Interviewer: The target is a putative pentatricopeptide repeat-containing protein from Pentapetalae: MTQKGVKPDEVTLLCMLLGYNHSGLVEEGKRIFESMRLHGVFPDRRHYSYMIDLLGRAGQVIEAEELLNQASSTGDSVMWSSLLQSCRIHQTKHVGRRAATKLMDLELEDLSVWLQALNFYSEIGEFETAIYIREVALARKMSGDIALYSHVP

The starting nanobody is: QVQLQESGGGLVQAGGSLRLSCAASGRTSNIIRMGWYRQAPGKERELVATILFKVLENYADSVRGRFTIARDNAKNTVYLQMNSLNPEDTAVYYCNAKALRRGSSGVDSYWGQGTQVTVSS

Computed backbone of the complex, before any changes:
Amino acid sequence: MTQKGVKPDEVTLLCMLLGYNHSGLVEEGKRIFESMRLHGVFPDRRHYSYMIDLLGRAGQVIEAEELLNQASSTGDSVMWSSLLQSCRIHQTKHVGRRAATKLMDLELEDLSVWLQALNFYSEIGEFETAIYIREVALARKMSGDIALYSHVP
Amino acid sequence: QVQLQESGGGLVQAGGSLRLSCAASGRTSNIIRMGWYRQAPGKERELVATILFKVLENYADSVRGRFTIARDNAKNTVYLQMNSLNPEDTAVYYCNAKALRRGSSGVDSYWGQGTQVTVSS
Repeated sequence: MTQKGVKPDEVTLLCMLLGYNHSGLVEEGKRIFESMRLHGVFPDRRHYSYMIDLLGRAGQVIEAEELLNQASSTGDSVMWSSLLQSCRIHQTKHVGRRAATKLMDLELEDLSVWLQALNFYSEIGEFETAIYIREVALARKMSGDIALYSHVP
Repeated sequence: QVQLQESGGGLVQAGGSLRLSCAASGRTSNIIRMGWYRQAPGKERELVATILFKVLENYADSVRGRFTIARDNAKNTVYLQMNSLNPEDTAVYYCNAKALRRGSSGVDSYWGQGTQVTVSS
């Protein structure tokens, strides 16, 4: 193999994305991520995660949502949580509502997810929604606490 | 336990409208999500529309703009208004409810029996 025939593998591209993510270099990250498809390298969960975080922190939440939708089964609750957090920081209501709904649909049994949604709706001033989530979360915590105590004589 | 009773299905011509209803009874105070799914012959059951925490609506791309989900909080009833129907909407429509499980942190899922919607050209 000659040096000019060596192409970046998925690990090399992951390291580059990590570097661009750490430095906030959004356009560089986009270019490298798109180059993966051109080289026949398929992004894995970690590549998507770094890109979603990079885009979200830069306020490009619509692009991050689009990327998550393209991720199919690779997209998970951690990535949707990252997008929701970015929407809280940037107060992007429409994307944030969709992200909160998607996150809760994926992890309906996870109280931490409900608290993330609660914080989002509170911060954008949608207090009726926040009150509903808070009341359900409190009732669920009480039910879980009761179950734990019922197992202890 | 939660029981779900669907109604409103039937035969309609393309371009027409139908309104489905799903009434929940039993232990309904723990319901946090209600919605509609559909299953066409030979296909997997798919989400159509849901409403979470009484206010958060979600729609499948194929029905967005044509279908509207609504909940009557006083009656524990969810509705699906289906407009601009086409033959591809033909399916059995199932009501689903998700409820907090008593005595744990889990969530239970309840299904109705389904109601047939048939859209003819």

Where do they meet?

Designer: On a mostly helical surface. With each chain numbered sequentially, the binder's CDR2 covers the target's Met104, Trp114, Thr129 and Tyr132, CDR1 pairs with its Asp105, and CDR3 reaches its Leu108, Glu109 and Arg140. All structures and binding effects here are computed, not measured. Each substitution is made in the binder and judged against the template, the best design so far.

Interviewer: What does Leu52→Glu do in CDR2?

Designer: Predicted binding is far weaker. Leucine rests against the target's Met104, whereas glutamate yields no reliable pose. Burying a charge beside that nonpolar side chain is probably costly.

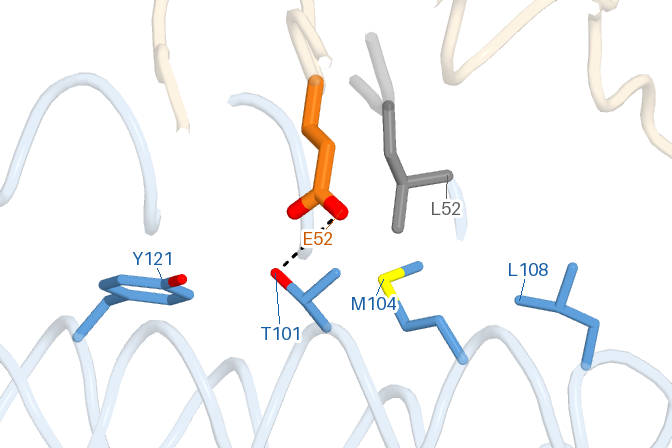
Leu52→Glu near the target's Thr101, Met104, Leu108 and Tyr121, with the old side chain gray, the new one orange and target residues blue. Throughout, dashed lines are the polar contacts of just the one model drawn; the discussion ignores those that don't recur across predictions.

Interviewer: And Arg102→Ser in CDR3?

Designer: It is predicted to be neutral. Neither side chain keeps in steady touch with the target, so the charge seems dispensable.

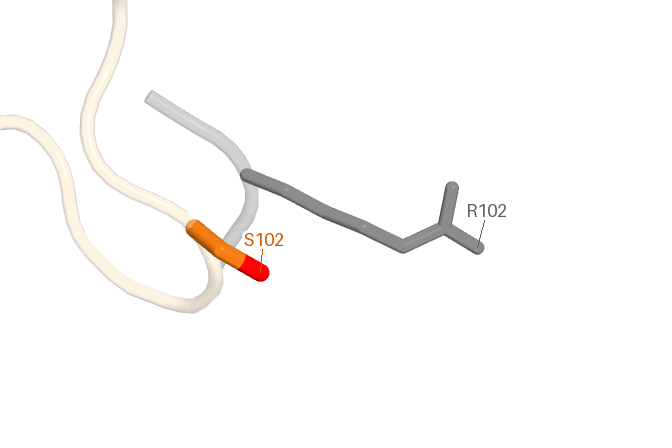
Arg102→Ser, with no target residue near enough to draw.

Interviewer: What about Leu56→Phe in CDR2?

Designer: The prediction hardly moves. Leucine touches the target's Thr129, and the ring adds Met104, Tyr132 and Ile133. Meanwhile the binder's Ile32 loses the target's Trp114 and its Phe53 loses Ile133, which may cancel the gain.

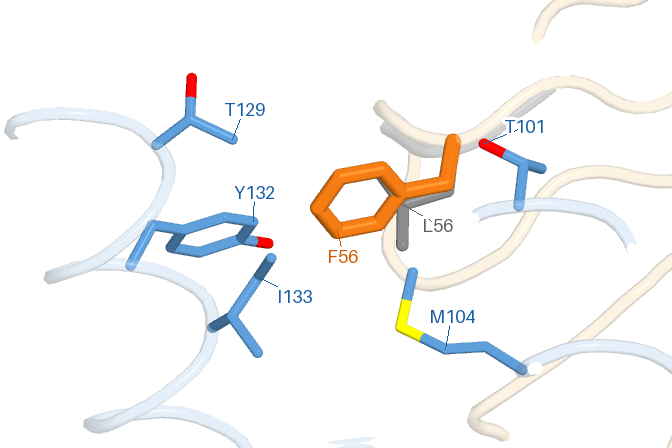
Leu56→Phe by the target's Met104, Thr129, Tyr132 and Ile133, with the old binder overlaid on the new pose.

Interviewer: How does Lys54→Ile fare in the same loop?

Designer: It comes out level. Lysine only grazes the target's Tyr132, and isoleucine has no lasting partner. A backbone hydrogen bond appears between the binder's Val107 and the target's Glu109, without evident benefit.

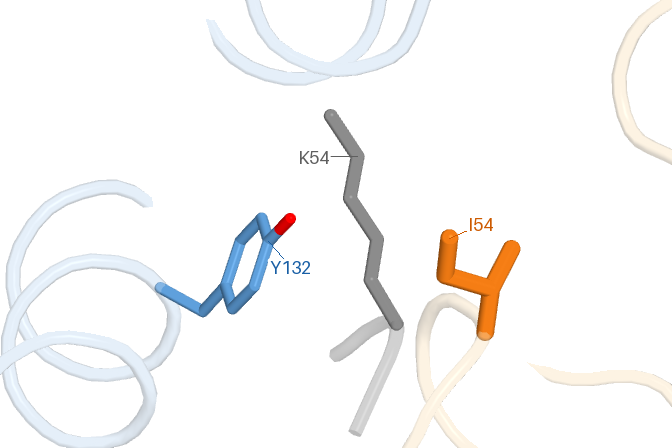
Lys54→Ile beside the target's Tyr132.

Interviewer: And Gly103→Ser in CDR3?

Designer: The calculation has no preference. Glycine brushes the target's Ser143 and Ala147, and serine only Ala147, so little seems at stake here.

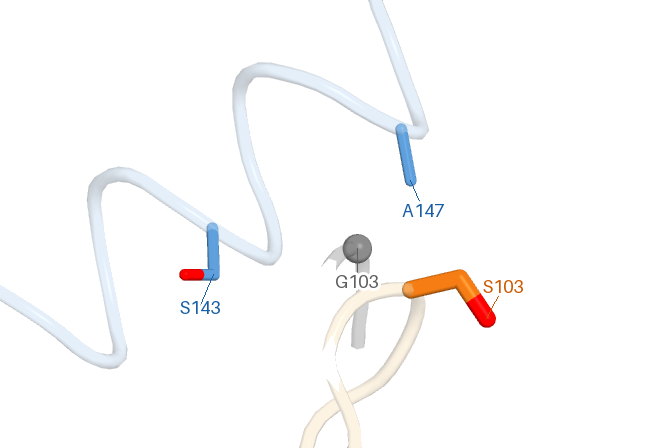
Gly103→Ser near the target's Ser143 and Ala147.

Interviewer: What happens with Val55→Met in CDR2?

Designer: The modelled interface improves, and this design becomes the template. Valine lies against the target's Tyr132, while the longer, flexible methionine also reaches Thr129, plausibly covering that helix better. Elsewhere, the binder's Val107 gains the backbone bond to the target's Glu109, and its Ile32 leaves the target's Leu108.

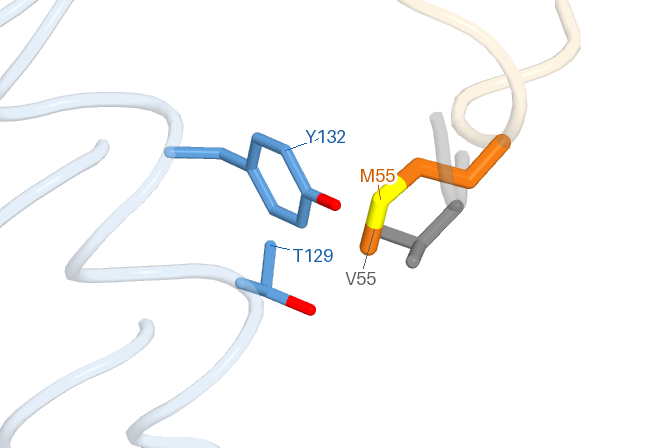
Val55→Met with the target's Thr129 and Tyr132.

Interviewer: What about methionine next door, Lys54→Met?

Designer: Predicted binding is essentially unchanged. Lysine's faint touch on the target's Tyr132 goes, and nothing replaces it. As with isoleucine, a hydrophobic side chain apparently finds nothing to cover here.

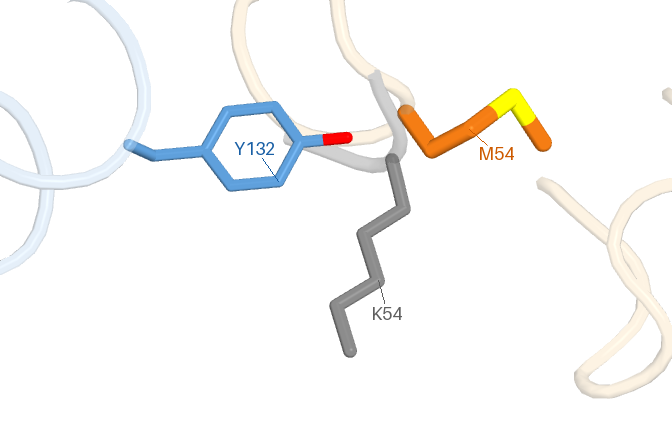
Lys54→Met beside the target's Tyr132.

Interviewer: And Leu56→Ile?

Designer: It is strongly disfavored by the calculation. Leucine sits on the target's Thr129, but its isomer leaves the complex without a dependable pose. Isoleucine branches closer to the backbone than leucine or phenylalanine and might strain the loop, though no contacts are available to show that.

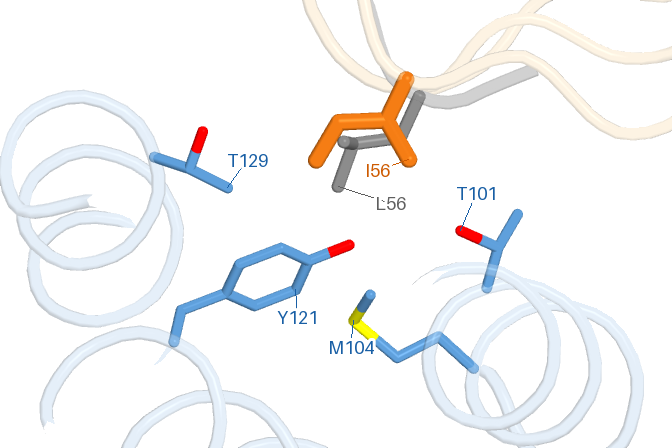
Leu56→Ile near the target's Thr101, Met104, Tyr121 and Thr129.

Interviewer: How about Arg33→Lys in CDR1?

Designer: That comes out behind in the prediction. Both form a salt bridge with the target's Asp105, but arginine also leans on Leu108. The binder's framework Asp61 loses contact with the target's Asn69 too. Arginine's broad, flat tip seems to matter along with its charge.

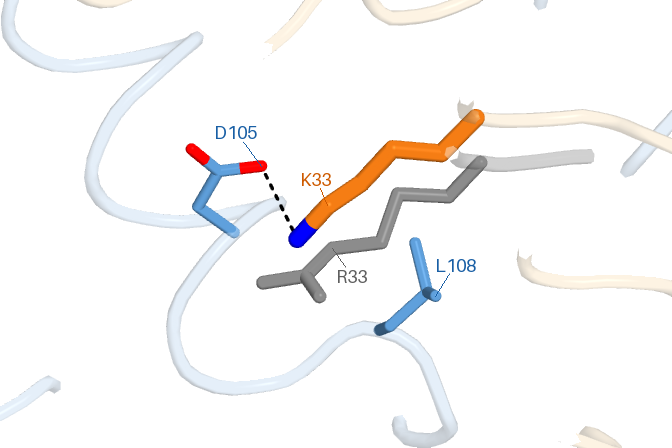
Arg33→Lys with the target's Asp105 and Leu108.

Interviewer: What does Leu100→Tyr do in CDR3?

Designer: Its predicted effect is negligible. Leucine lies along the target's Arg140, and tyrosine extends to Val136 and Ala139. The binder's Leu56 also picks up the target's Thr101 and Tyr121, and its Gly103 forms a backbone hydrogen bond with Ala139. Why these additions bring no advantage is unclear.

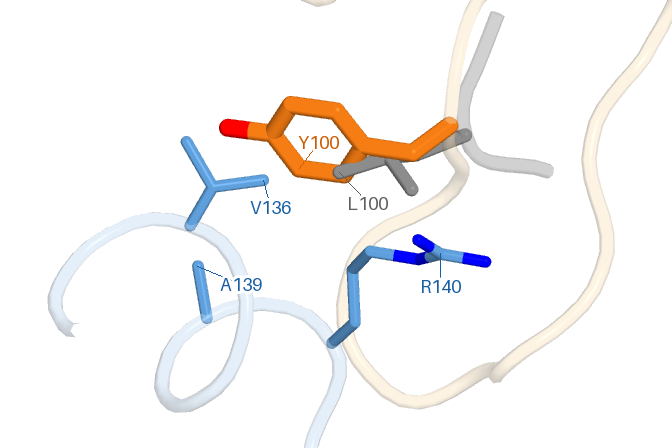
Leu100→Tyr by the target's Val136, Ala139 and Arg140.

Interviewer: And Val107→Asn, further along that loop?

Designer: It ties with the template in the prediction. The backbone bond to the target's Glu109 survives, while valine's packing on that residue gives way to a hydrogen bond with Arg140, apparently an even trade.

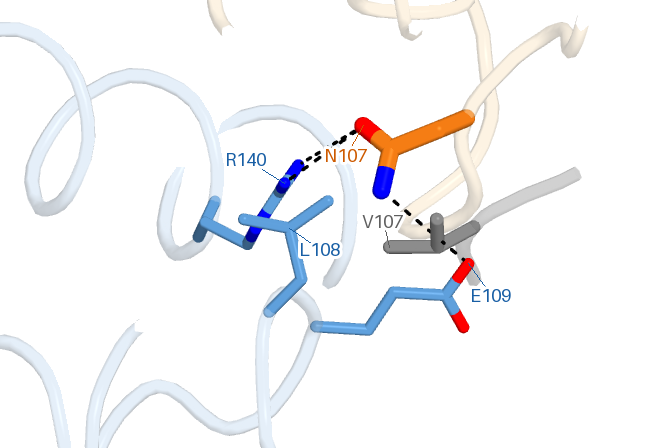
Val107→Asn near the target's Leu108, Glu109 and Arg140.

Interviewer: What about Ser105→Gly?

Designer: The modelled interface is about as good as before. Serine skims the target's Arg140 and Gly144, while glycine hydrogen-bonds to Arg140 through its backbone. The binder's Ile32 and Leu52 gain the target's Val136 and Trp114, respectively. The serine hydroxyl appears unnecessary.

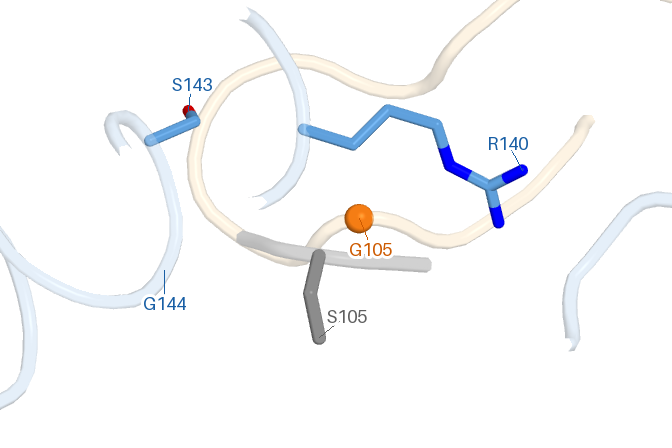
Ser105→Gly near the target's Arg140, Ser143 and Gly144.

Interviewer: Back in CDR2, how does Asn58→Trp fare?

Designer: Predicted binding is stronger, so tryptophan joins Met55 in the template. Asparagine's hydrogen bond to the target's Asp105 is exchanged for packing against its Arg98, Thr101 and Lys102. Arginine and lysine have long nonpolar stems that probably suit a broad ring. The binder's Ile32 regains the target's Leu108 and its Leu52 adds Thr101 and Asp105, although its Val107 loses the backbone bond to Glu109.

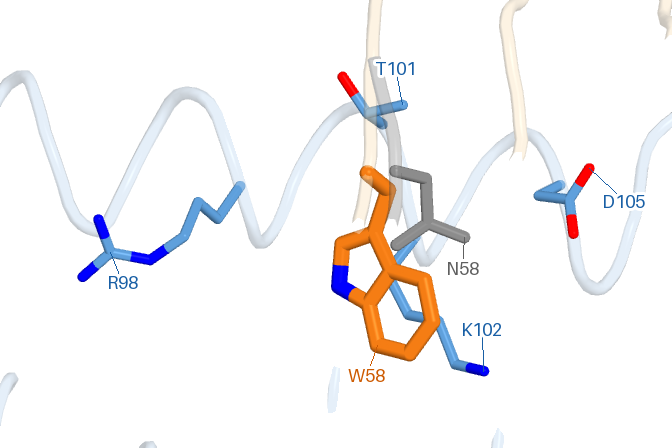
Asn58→Trp with the target's Arg98, Thr101, Lys102 and Asp105.

Interviewer: And Leu56→Met?

Designer: The modelled interface deteriorates. Leucine now touches the target's Tyr121, and methionine adds Thr101, Met104, Thr129 and Ile133. The binder's Val107 gains the target's Leu108, but its framework Arg64 loses a salt bridge to the target's Glu65. That loss, or the cost of ordering a flexible chain, may outweigh the wider reach.

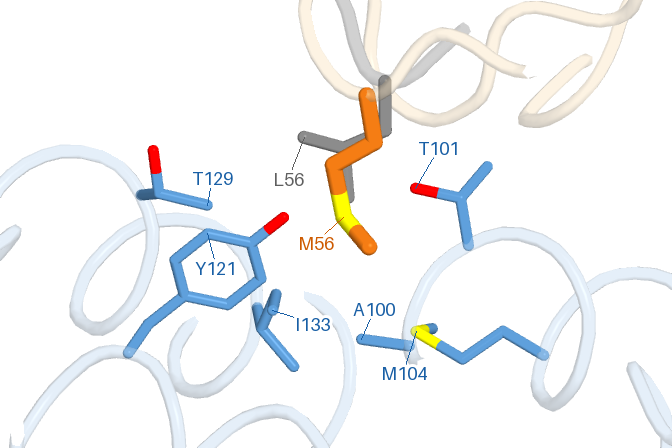
Leu56→Met among the target's Thr101, Met104, Tyr121, Thr129 and Ile133.

Interviewer: What does Leu52→Ile do?

Designer: It comes out ahead in the prediction and enters the template. Isoleucine keeps leucine's contacts with the target's Met104 and Asp105 but drops Thr101. The binder's Leu56 shifts from the target's Tyr121 to Met104, which its Phe53 leaves, and its Val107 gains the target's Leu108. Unlike glutamate, isoleucine keeps this spot nonpolar, and its shape may let its neighbors settle better, though the contacts alone don't explain the gain.

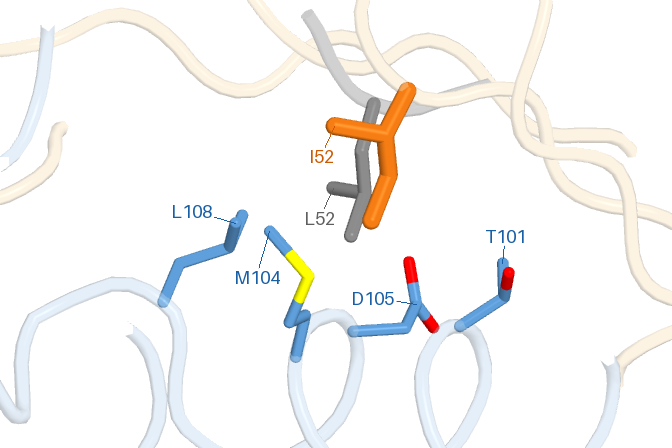
Leu52→Ile near the target's Thr101, Met104, Asp105 and Leu108.

Interviewer: And Ser105→Thr in CDR3?

Designer: The calculation rates it about equal. Both residues bond to the target's Arg140 through the backbone, which may be why the side chain matters little. The binder's Val107 recovers its backbone bond to the target's Glu109.

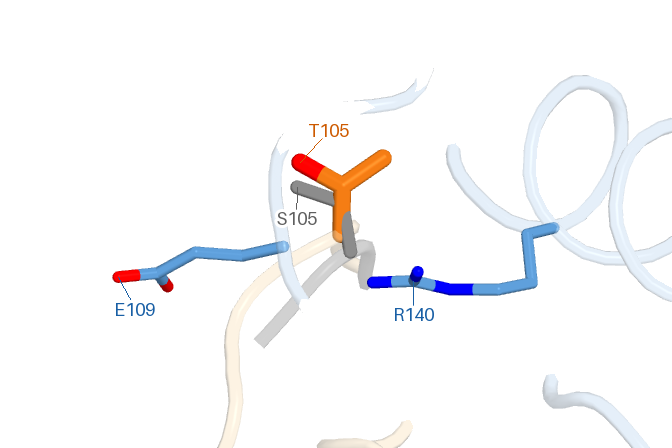
Ser105→Thr near the target's Glu109 and Arg140.

Interviewer: What about Arg33→Asp in CDR1?

Designer: It is predicted to be severely deleterious. Arginine pairs with the target's Asp105, whereas aspartate gives no trustworthy pose. It removes the salt bridge and presumably sets one negative charge against another.

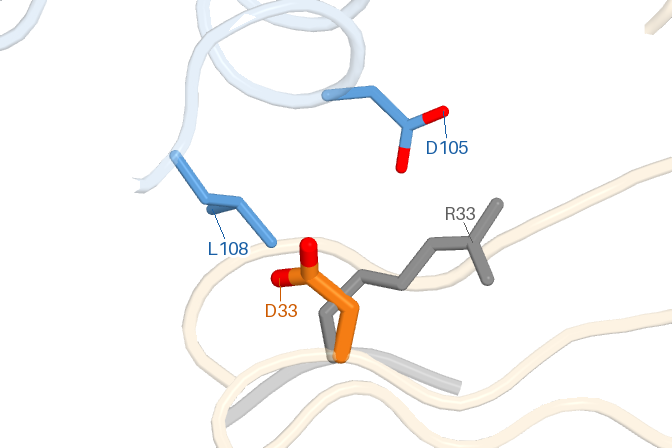
Arg33→Asp near the target's Asp105 and Leu108, with the variant overlaid on the earlier design's pose.

Interviewer: Which design is best overall?

Designer: The one carrying Val55→Met, Asn58→Trp and Leu52→Ile. Its interface is modelled with confidence, and its predicted binding is far stronger than at the start: QVQLQESGGGLVQAGGSLRLSCAASGRTSNIIRMGWYRQAPGKERELVATIIFKMLEWYADSVRGRFTIARDNAKNTVYLQMNSLNPEDTAVYYCNAKALRRGSSGVDSYWGQGTQVTVSS

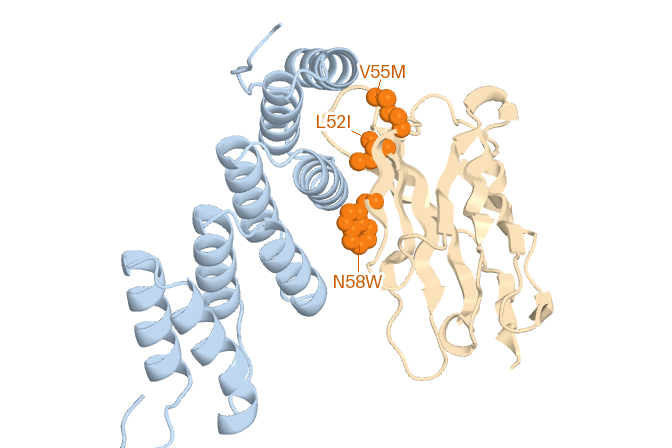
The whole final complex, with the target pale blue, the binder pale orange and the side chains that differ from the start as orange spheres.

Interviewer: So what does this target want from a binder?

Designer: The predictions favor a well-fitted hydrophobic CDR2 beside a salt bridge. That means the binder's Ile52 and Leu56 on the target's Met104, Met55 across its Thr129 and Tyr132, and Trp58 along its Arg98, Thr101 and Lys102, with the binder's Arg33 facing the target's Asp105. The binder's Phe53 lies on the target's Trp114, Tyr132 and Val136, though no substitution tests it.

Binder positions 54, 100, 102, 103, 105 and 107 tolerate the substitutions tried, without predicted gain. The calculation disfavors acidic residues at 33 or 52, lysine at 33, and isoleucine or methionine at 56. Shape seems to count for more than added contacts, since the same leucine-to-isoleucine swap is favored at 52 and strongly disfavored at 56.